# Fitting a minibinder to phosphoglycerate mutase

Let's begin with the surface our binder covers. It is a patch of helices and loops on phosphoglycerate mutase from Actinomycetes, where aromatic and aliphatic side chains lie among aspartates.

Here is the target: MTLHLVRHGRPLVVVGAPAATWDLDPATYDDVWALRSRLPARATWFTSPEPKAVQTAQLLTDGDVGVVDDLREHQRSGEWAEDFAGAVRRAFERPDLPAVEGWEPLRDCRERVVAAVRRVREVHAGEDVVLVGHGTAWTLVVADLTGQPPDLARWAALGMPDLITVD

And here is our 84-residue starting binder: MIVRLTVDPFGVGGKKVEVELSEEELRSIFELLGKEYDESLLDDERFKKYARVIVSAGVFERMAREFSDVSEYLRKLRESRRRI

This is the structural model for those sequences.
């Protein structure tokens, strides 16, 4: 009865297109495939709607995968941030405010993602659950489930793909 | 090699779609994966899965455009009738 949070693999960057639309880079499919050995043989699967997450989930399981819109990443519309990591850290420091004009306030992201995860856990109590999604979203989920502040060092160290397990 | 997938753009029961991949398309898939073309992998279940994921992404993108075009077309017909 374990929650498995998967961060999608490396996306194929398309300059001028929103990050939310990017596909998983086929050159890294082997890295995603390697996660299979760290995941339960039987689990209930859900994914963020973003293509890179969907494609990551498709590589990891032969079973059905549900799409949960509220698992989408912290919305960061349009703007180029020279110091992206710094902007994300500011979002964590002041979650009621957009860290950059056009960004979703992190509080709103936390509310939707945490609600979705808690609902999935309640509906699927007693099952192993795998959720495929995103680094910032998972940092917020772990913080909520553990009752601890968001772990920014862990956020910065997450790979693509990566796995966080919550008992 | 035939790739079989289910496309469900409206969430009301997916449509089964078959895509037969030409040799040229298969070679493109190997290139995207960063691998040399290897005919022996065409029967490999891992490669088949990789191909299915790539093709599914391309089919989904096309279907999304077609549905957007259809919705746009229907809207245009309604607007034209109102003006006529």
């Amino acid at each position: 009865m374990t929650l498995h949070l998967v961060r999608h693999g490396r996306p194929l960057v398309v300059v001028g297109a929103p990050a939310a639309t990017w596909d998983l880079d086929p050159a890294t499919y082997d890295d995603v495939w390697a996660l299979r050995s760290r995941l339960p043989a039987r689990a209930t699967w859900f994914t963020s709607p973003e293509p890179k997450a969907v494609q990551t989930a498709q590589l990891l399981t032969d079973g059905d995968v549900g799409v949960v819109d509220d698992l989408r990443e912290h919305q960061r519309s349009g703007e180029w941030a020279e110091d992206f990591a710094g902007a994300v850290r500011r979002a964590f420091e002041r979650p009621d405010l957009p860290a950059v004009e056009g960004w979703e306030p992190l509080r709103d992201c936390r509310e939707r993602v945490v609600a979705a995860v808690r609902r999935v856990r309640e509906v699927h109590a007693g099952e192993d659950v795998v959720l495929v999604g995103h680094g910032t979203a998972w940092t917020l989920v772990v913080a909520d489930l553990t009752g601890q502040p968001p772990d920014l060092a862990r956020w910065a160290a997450l790979g693509m793909p990566d796995l966080i397990t919550v008992d | 090699m035939i790739v079989r997938l289910t496309v469900d753009p409206f969430g009301v029961g997916g449509k089964k779609v078959e895509v037969e991949l030409s040799e040229e398309e298969l070679r493109s898939i190997f290139e995207l994966l960063g691998k040399e073309y290897d005919e022996s992998l065409l029967d490999d279940e891992r490669f088949k899965k990789y191909a299915r994921v790539i093709v599914s992404a391309g089919v989904f993108e096309r279907m999304a455009r077609e549905f957007s075009d259809v919705s746009e077309y229907l809207r245009k017909l309604r607007e034209s009738r109102r003006r006529i």

Every structure and outcome here is computed, with no experiment behind it. At each step we make substitutions in the best design so far, the baseline, and compare the variant with it.

## Step 1: L33Y + Y50F

Binder L33, in helix 1, rests against target P26 and Y29. Binder Y50, in helix 3, sits among target Y29, D30, W33 and L59, hydrogen-bonding to D30 and the Y29 backbone.

The variant is predicted to be less able to bind, so we set it aside. F50 keeps the packing without the hydrogen bonds. Y33 turns to bond with target D30, which loses its salt bridge to binder K35. Giving up leucine's nonpolar fit may be the cost, though neither substitution is isolated.

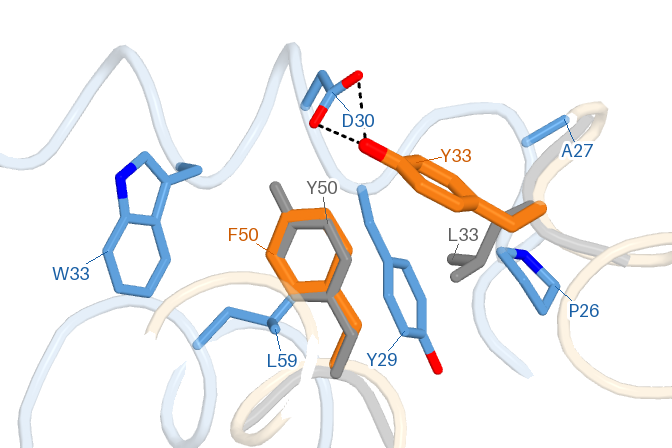
Y50F and L33Y by target P26, Y29, D30 and W33, with old side chains gray, new ones orange and target residues blue. Only one of the repeated predictions is pictured each time, with dashes for its possible hydrogen bonds; a bond that most other predictions lack is treated as absent in the text.

## Step 2: E61R + S80Y

Neither binder E61, in helix 3, nor S80, in helix 4, has a lasting target contact.

We expect tighter binding from this variant, and it becomes the baseline. R61 pairs with target D23 and hydrogen-bonds to the T21 backbone, while Y80 lies against target L12 and V14. Complementary charge and added nonpolar contact could both contribute.

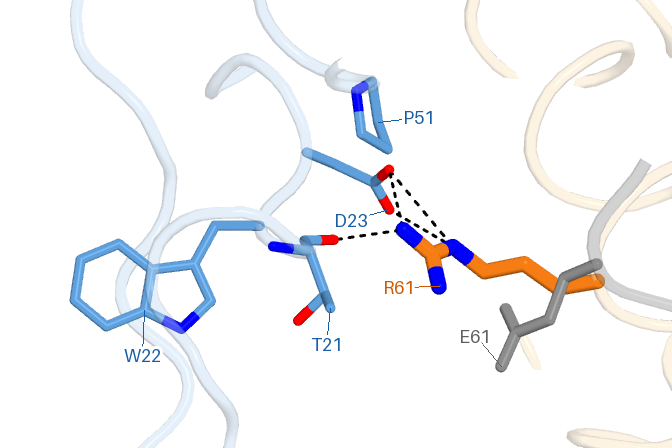
E61R by target T21, W22 and D23.

## Step 3: V12M + R46Y

Binder V12, in a loop, touches target V67. Binder R46, in helix 3, forms a salt bridge with target D30 and leans on W33.

The computed effect is roughly neutral, and the baseline stays. M12 and Y46 keep those packing partners, but the salt bridge goes, suggesting that it is dispensable here.

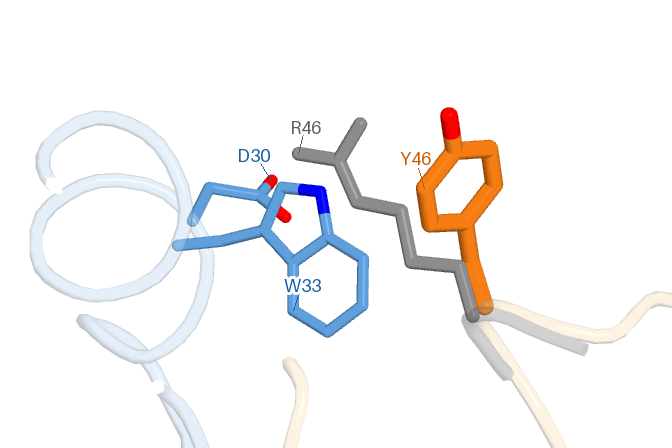
R46Y by target D30 and W33.

## Step 4: R46E + R81K

We return to binder R46, beside target D30 and W33, and also change helix 4's R81, which pairs with target D25.

The variant is modelled as far less able to bind, and we drop it. E46 still meets target W33 but brings negative charge close to D30. The binder shifts, and K81 loses contact. Repulsion is a plausible cause, since uncharged tyrosine was tolerated at 46.

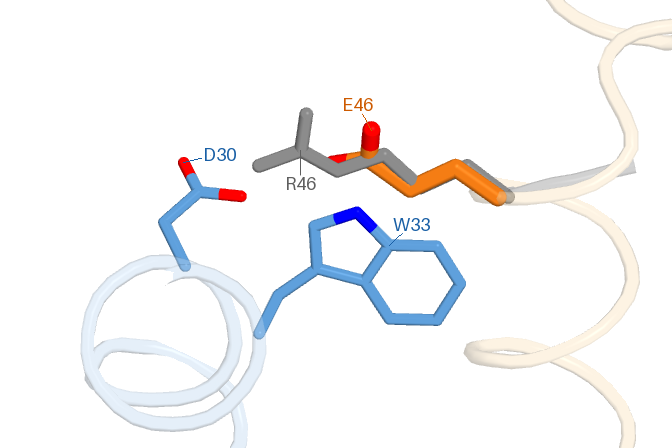
R46E by target D30 and W33.

## Step 5: L33F + K49L + Y50V + I54M

Binder L33 and I54 touch target P26 and Y29, with binder Y50 also on Y29. In helix 3, K49 lies against target W33, pairs with D62 and bonds to the Q58 and T61 backbone.

Predicted binding is far weaker, so the baseline stands. No reliable bound arrangement emerges. Reshaping so much of the central interface may spoil the fit, but we can't single out a substitution.

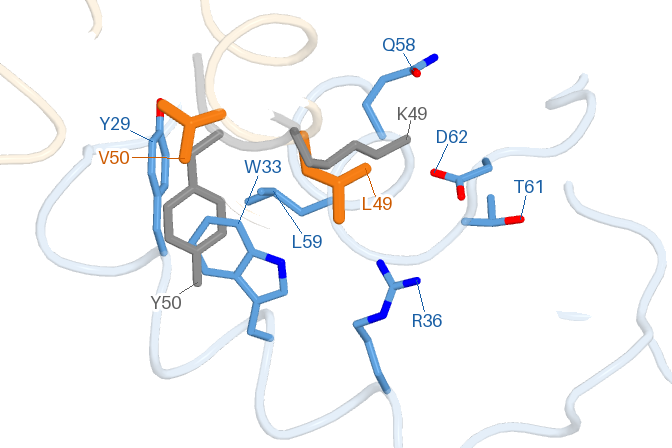
K49L and Y50V by target Y29, W33, L59 and D62.

## Step 6: Y50E + I54Y

Both positions lie in helix 3, where Y50 touches target Y29, D30, W33 and L59, and I54 touches target P26 and Y29.

The computed effect is strongly unfavorable, and we keep neither. Again the binder can't be placed reliably. Glutamate might be repelled by target D30, and tyrosine might be too bulky at 54.

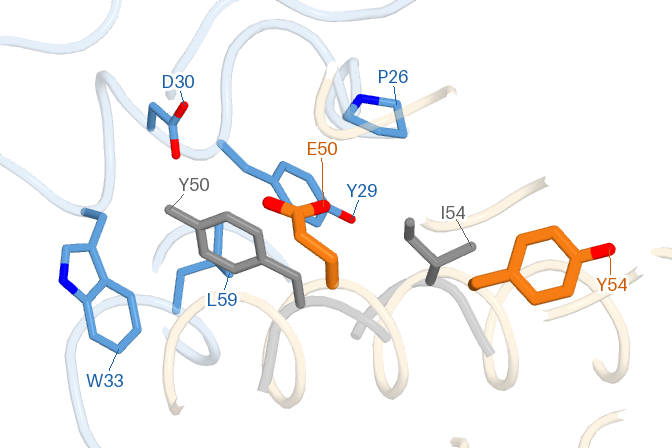
Y50E and I54Y, overlaid on the earlier pose, by target P26, Y29, D30 and W33.

## Step 7: D8H + L32Y + Y73R + I84Y

Binder loop residues D8 and I84 graze target Q58 and V13, respectively. Helix 1's L32 rests on target P26 and shares a backbone hydrogen bond with A27. Helix 4's Y73 bonds to target D23.

This variant is expected to be less able to bind, so we leave it. The binder shifts, Y32 keeps target P26 but loses the A27 bond, and the other new side chains find no steady partner. The lost hydrogen bonds may matter.

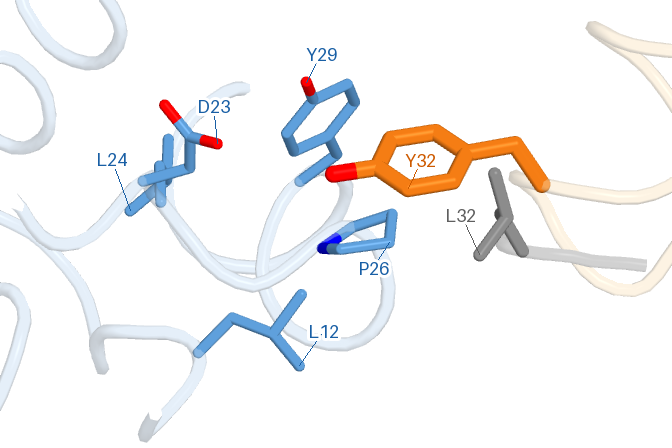
L32Y by target L24, P26 and Y29.

## Step 8: F10L + I84Q

Binder F10, in a loop, has no regular partner, and the terminal I84 only brushes target V13.

The prediction is tighter binding, and we carry both forward. L10 grazes target V54, while Q84 settles against target L12 and V13 and bonds to the V13 backbone. Glutamine's amide may help secure the binder's tail, though L10 could also contribute.

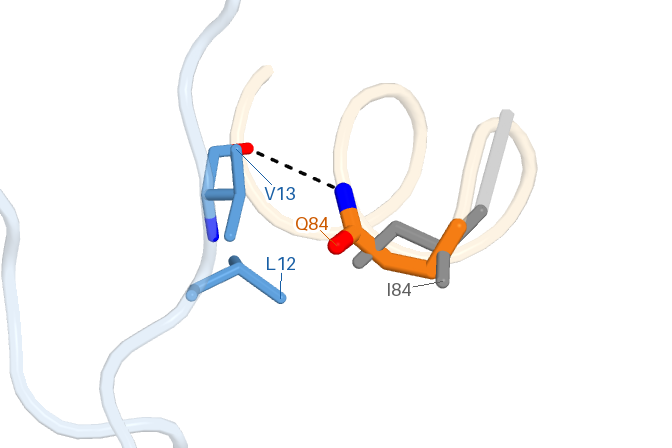
I84Q by target L12 and V13.

## Step 9: D8N + A57P

Binder D8 skims target Q58, and helix 3's A57 lightly meets target D23 and Q55.

The modelled effect is strongly unfavorable, so we keep the baseline. The binder docks differently, with P57 against target P51, V54 and Q55, and N8 grazing target G66 and V67. Proline lacks the backbone hydrogen that a helix needs, so it may distort helix 3.

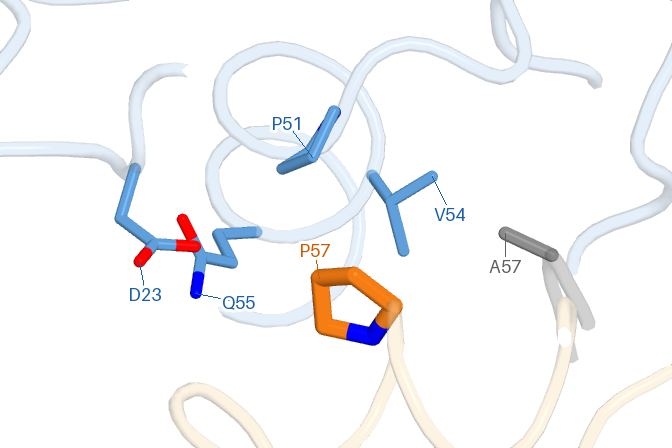
A57P by target P51, V54 and Q55, with the old binder overlaid on the new pose.

## Step 10: G11Q + L77M

Binder G11, in a loop, brushes target V54 and Q58. Helix 4's L77 touches target L12.

The variant is predicted to be about as able to bind, and the baseline stays. Q11 rests against target V54, and M77 reaches both L12 and P26 of the target. The extra contact apparently adds little.

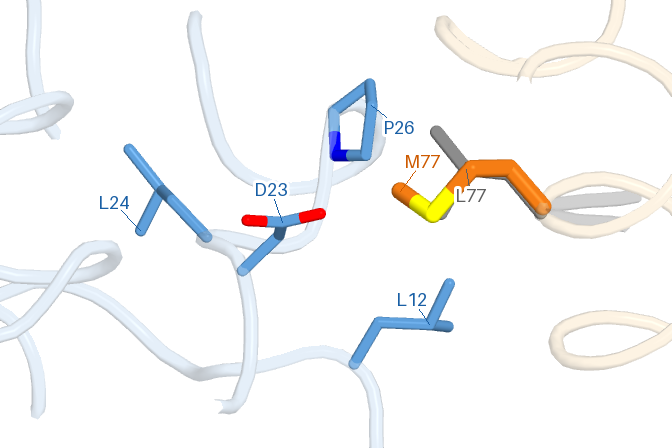
L77M by target L12 and P26.

## Step 11: Y73K + R81F

In binder helix 4, Y73 touches and hydrogen-bonds to target D23, while R81 meets target L12 and pairs with D25.

We expect much weaker binding and discard the pair. Neither replacement holds a target contact, and binder R61 loses target T21 and D23. The polar network along this acidic loop seems to unravel.

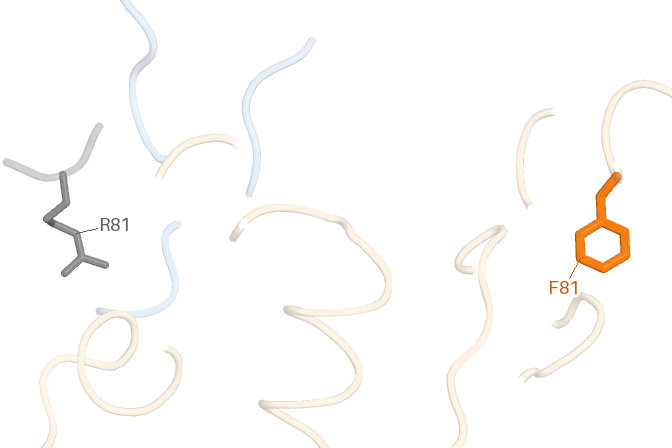
R81F, with the old binder overlaid on the new pose and no target residue near enough to draw.

## Step 12: L10F + R61E + R62E + Q84I

Binder L10 grazes target V54, R61 holds target T21 and D23, and Q84 holds target L12 and V13. Helix 3's R62 has no steady partner.

The predicted effect is strongly unfavorable, and nothing carries forward. E61 puts like charge beside target D23, and the other replacements make no lasting contact. Three substitutions reverse ones we adopted, so repulsion and a released tail are likely contributors.

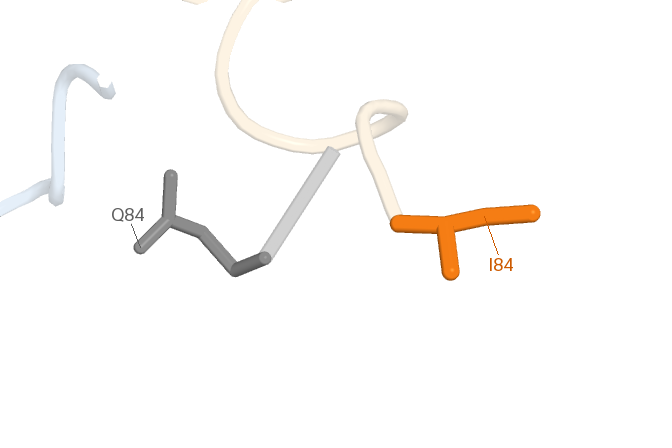
Q84I, with the old binder overlaid on the new pose and no target residue within drawing range.

## Step 13: L33Y + K49R + V53A + R81Y

Binder L33 touches target P26 and Y29, while K49 and R81 pair with target D62 and D25, respectively. Helix 3's V53 nestles among target Y29, Q55, Q58 and L59.

The variant is computed to be far less able to bind, so the baseline holds. The binder shifts and Y33 disengages. R49 loses target D62 and approaches the target's positive R36, A53 loses target Q55 and Q58, and Y81 trades its salt bridge for hydrogen bonds. Any of these could hurt.

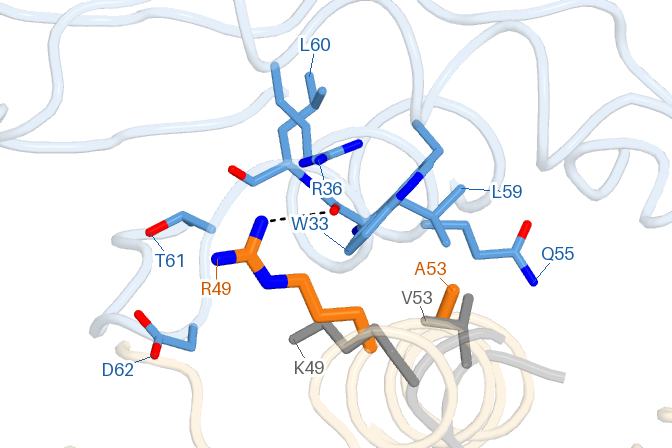
K49R and V53A by target R36, Q55, L59 and D62.

## Step 14: D8E + Y50A

Binder D8 just reaches target Q58. Binder Y50 has its hydrogen bonds and broad contact with target Y29, D30, W33 and L59.

Predicted binding is about as tight as before, and the baseline stays. E8 has no steady partner, and A50 touches only target Y29. The contacts don't explain this tolerance, but it cautions us against blaming earlier setbacks simply on losing Y50.

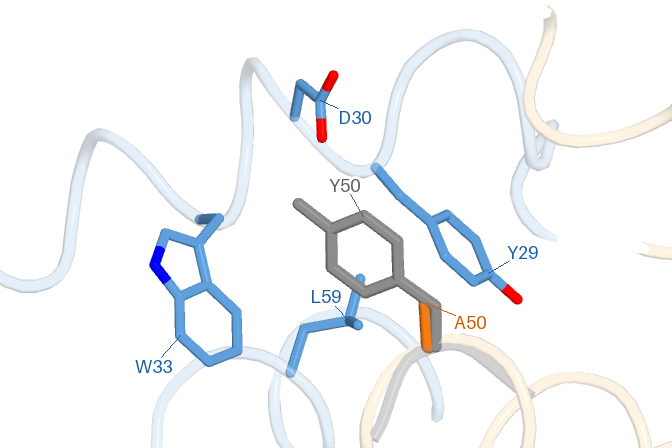
Y50A by target Y29, D30, W33 and L59.

## Step 15: V3L + D8E + F67V + R81K

Binder V3, in strand 1, and F67, in a loop, make no regular target contact. D8 grazes target Q58, and R81 meets target L12 and D25.

The computed effect is favorable, and we adopt all four. K81 keeps the salt bridge to target D25, E8 still grazes target Q58, and binder L3 and V67 remain unengaged. Binder L10 now settles on target V54 and V67, perhaps through a small adjustment of the fold, though we can't assign credit. That K81 is tolerated here points toward R46E as the trouble in step 4.

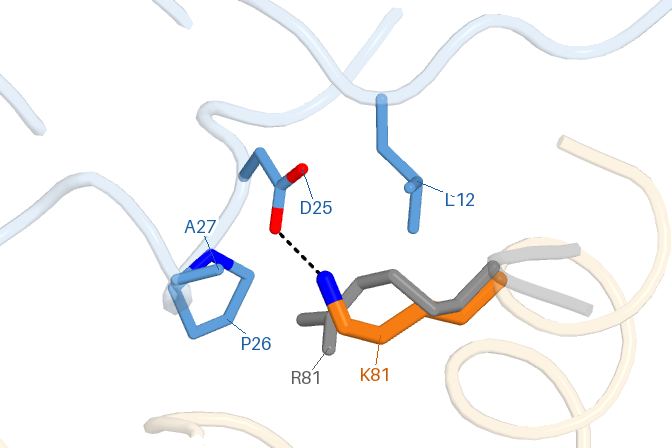
R81K by target L12, D25 and P26.

## E61R + S80Y + F10L + I84Q + V3L + D8E + F67V + R81K together

Steps 2, 8 and 15 give us our best design, with a confidently modelled interface and far better predicted binding than the start.

Here is its sequence: MILRLTVEPLGVGGKKVEVELSEEELRSIFELLGKEYDESLLDDERFKKYARVIVSAGVFRRMAREVSDVSEYLRKLREYKRRQ

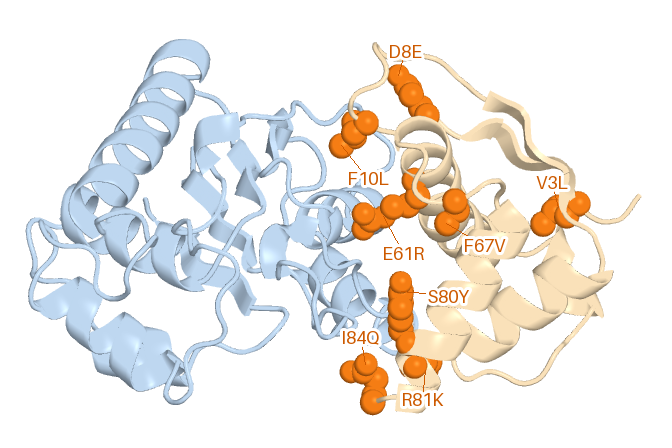
The final complex, with the target pale blue, the binder pale orange and side chains changed from the start as orange spheres.

So what does this target want? At the centre, the predictions favor aliphatic side chains at binder 32, 33, 53 and 54, covering target P26, Y29 and L59, with lysine at 49 reaching target W33 and D62. Along the acidic loop, they favor binder R61 and Y73 facing target D23, and a positive residue at 81 facing target D25. At the edges, they favor binder Y80 and Q84 on target L12 through V14, and binder L10 on target V54 and V67.

Binder position 46 tolerates tyrosine, and 50 tolerates alanine. The predictions disfavor acids at 46, 50 and 61, aromatic rings at 33, and proline at 57. Because the substitutions always come in groups, each of these preferences remains an inference.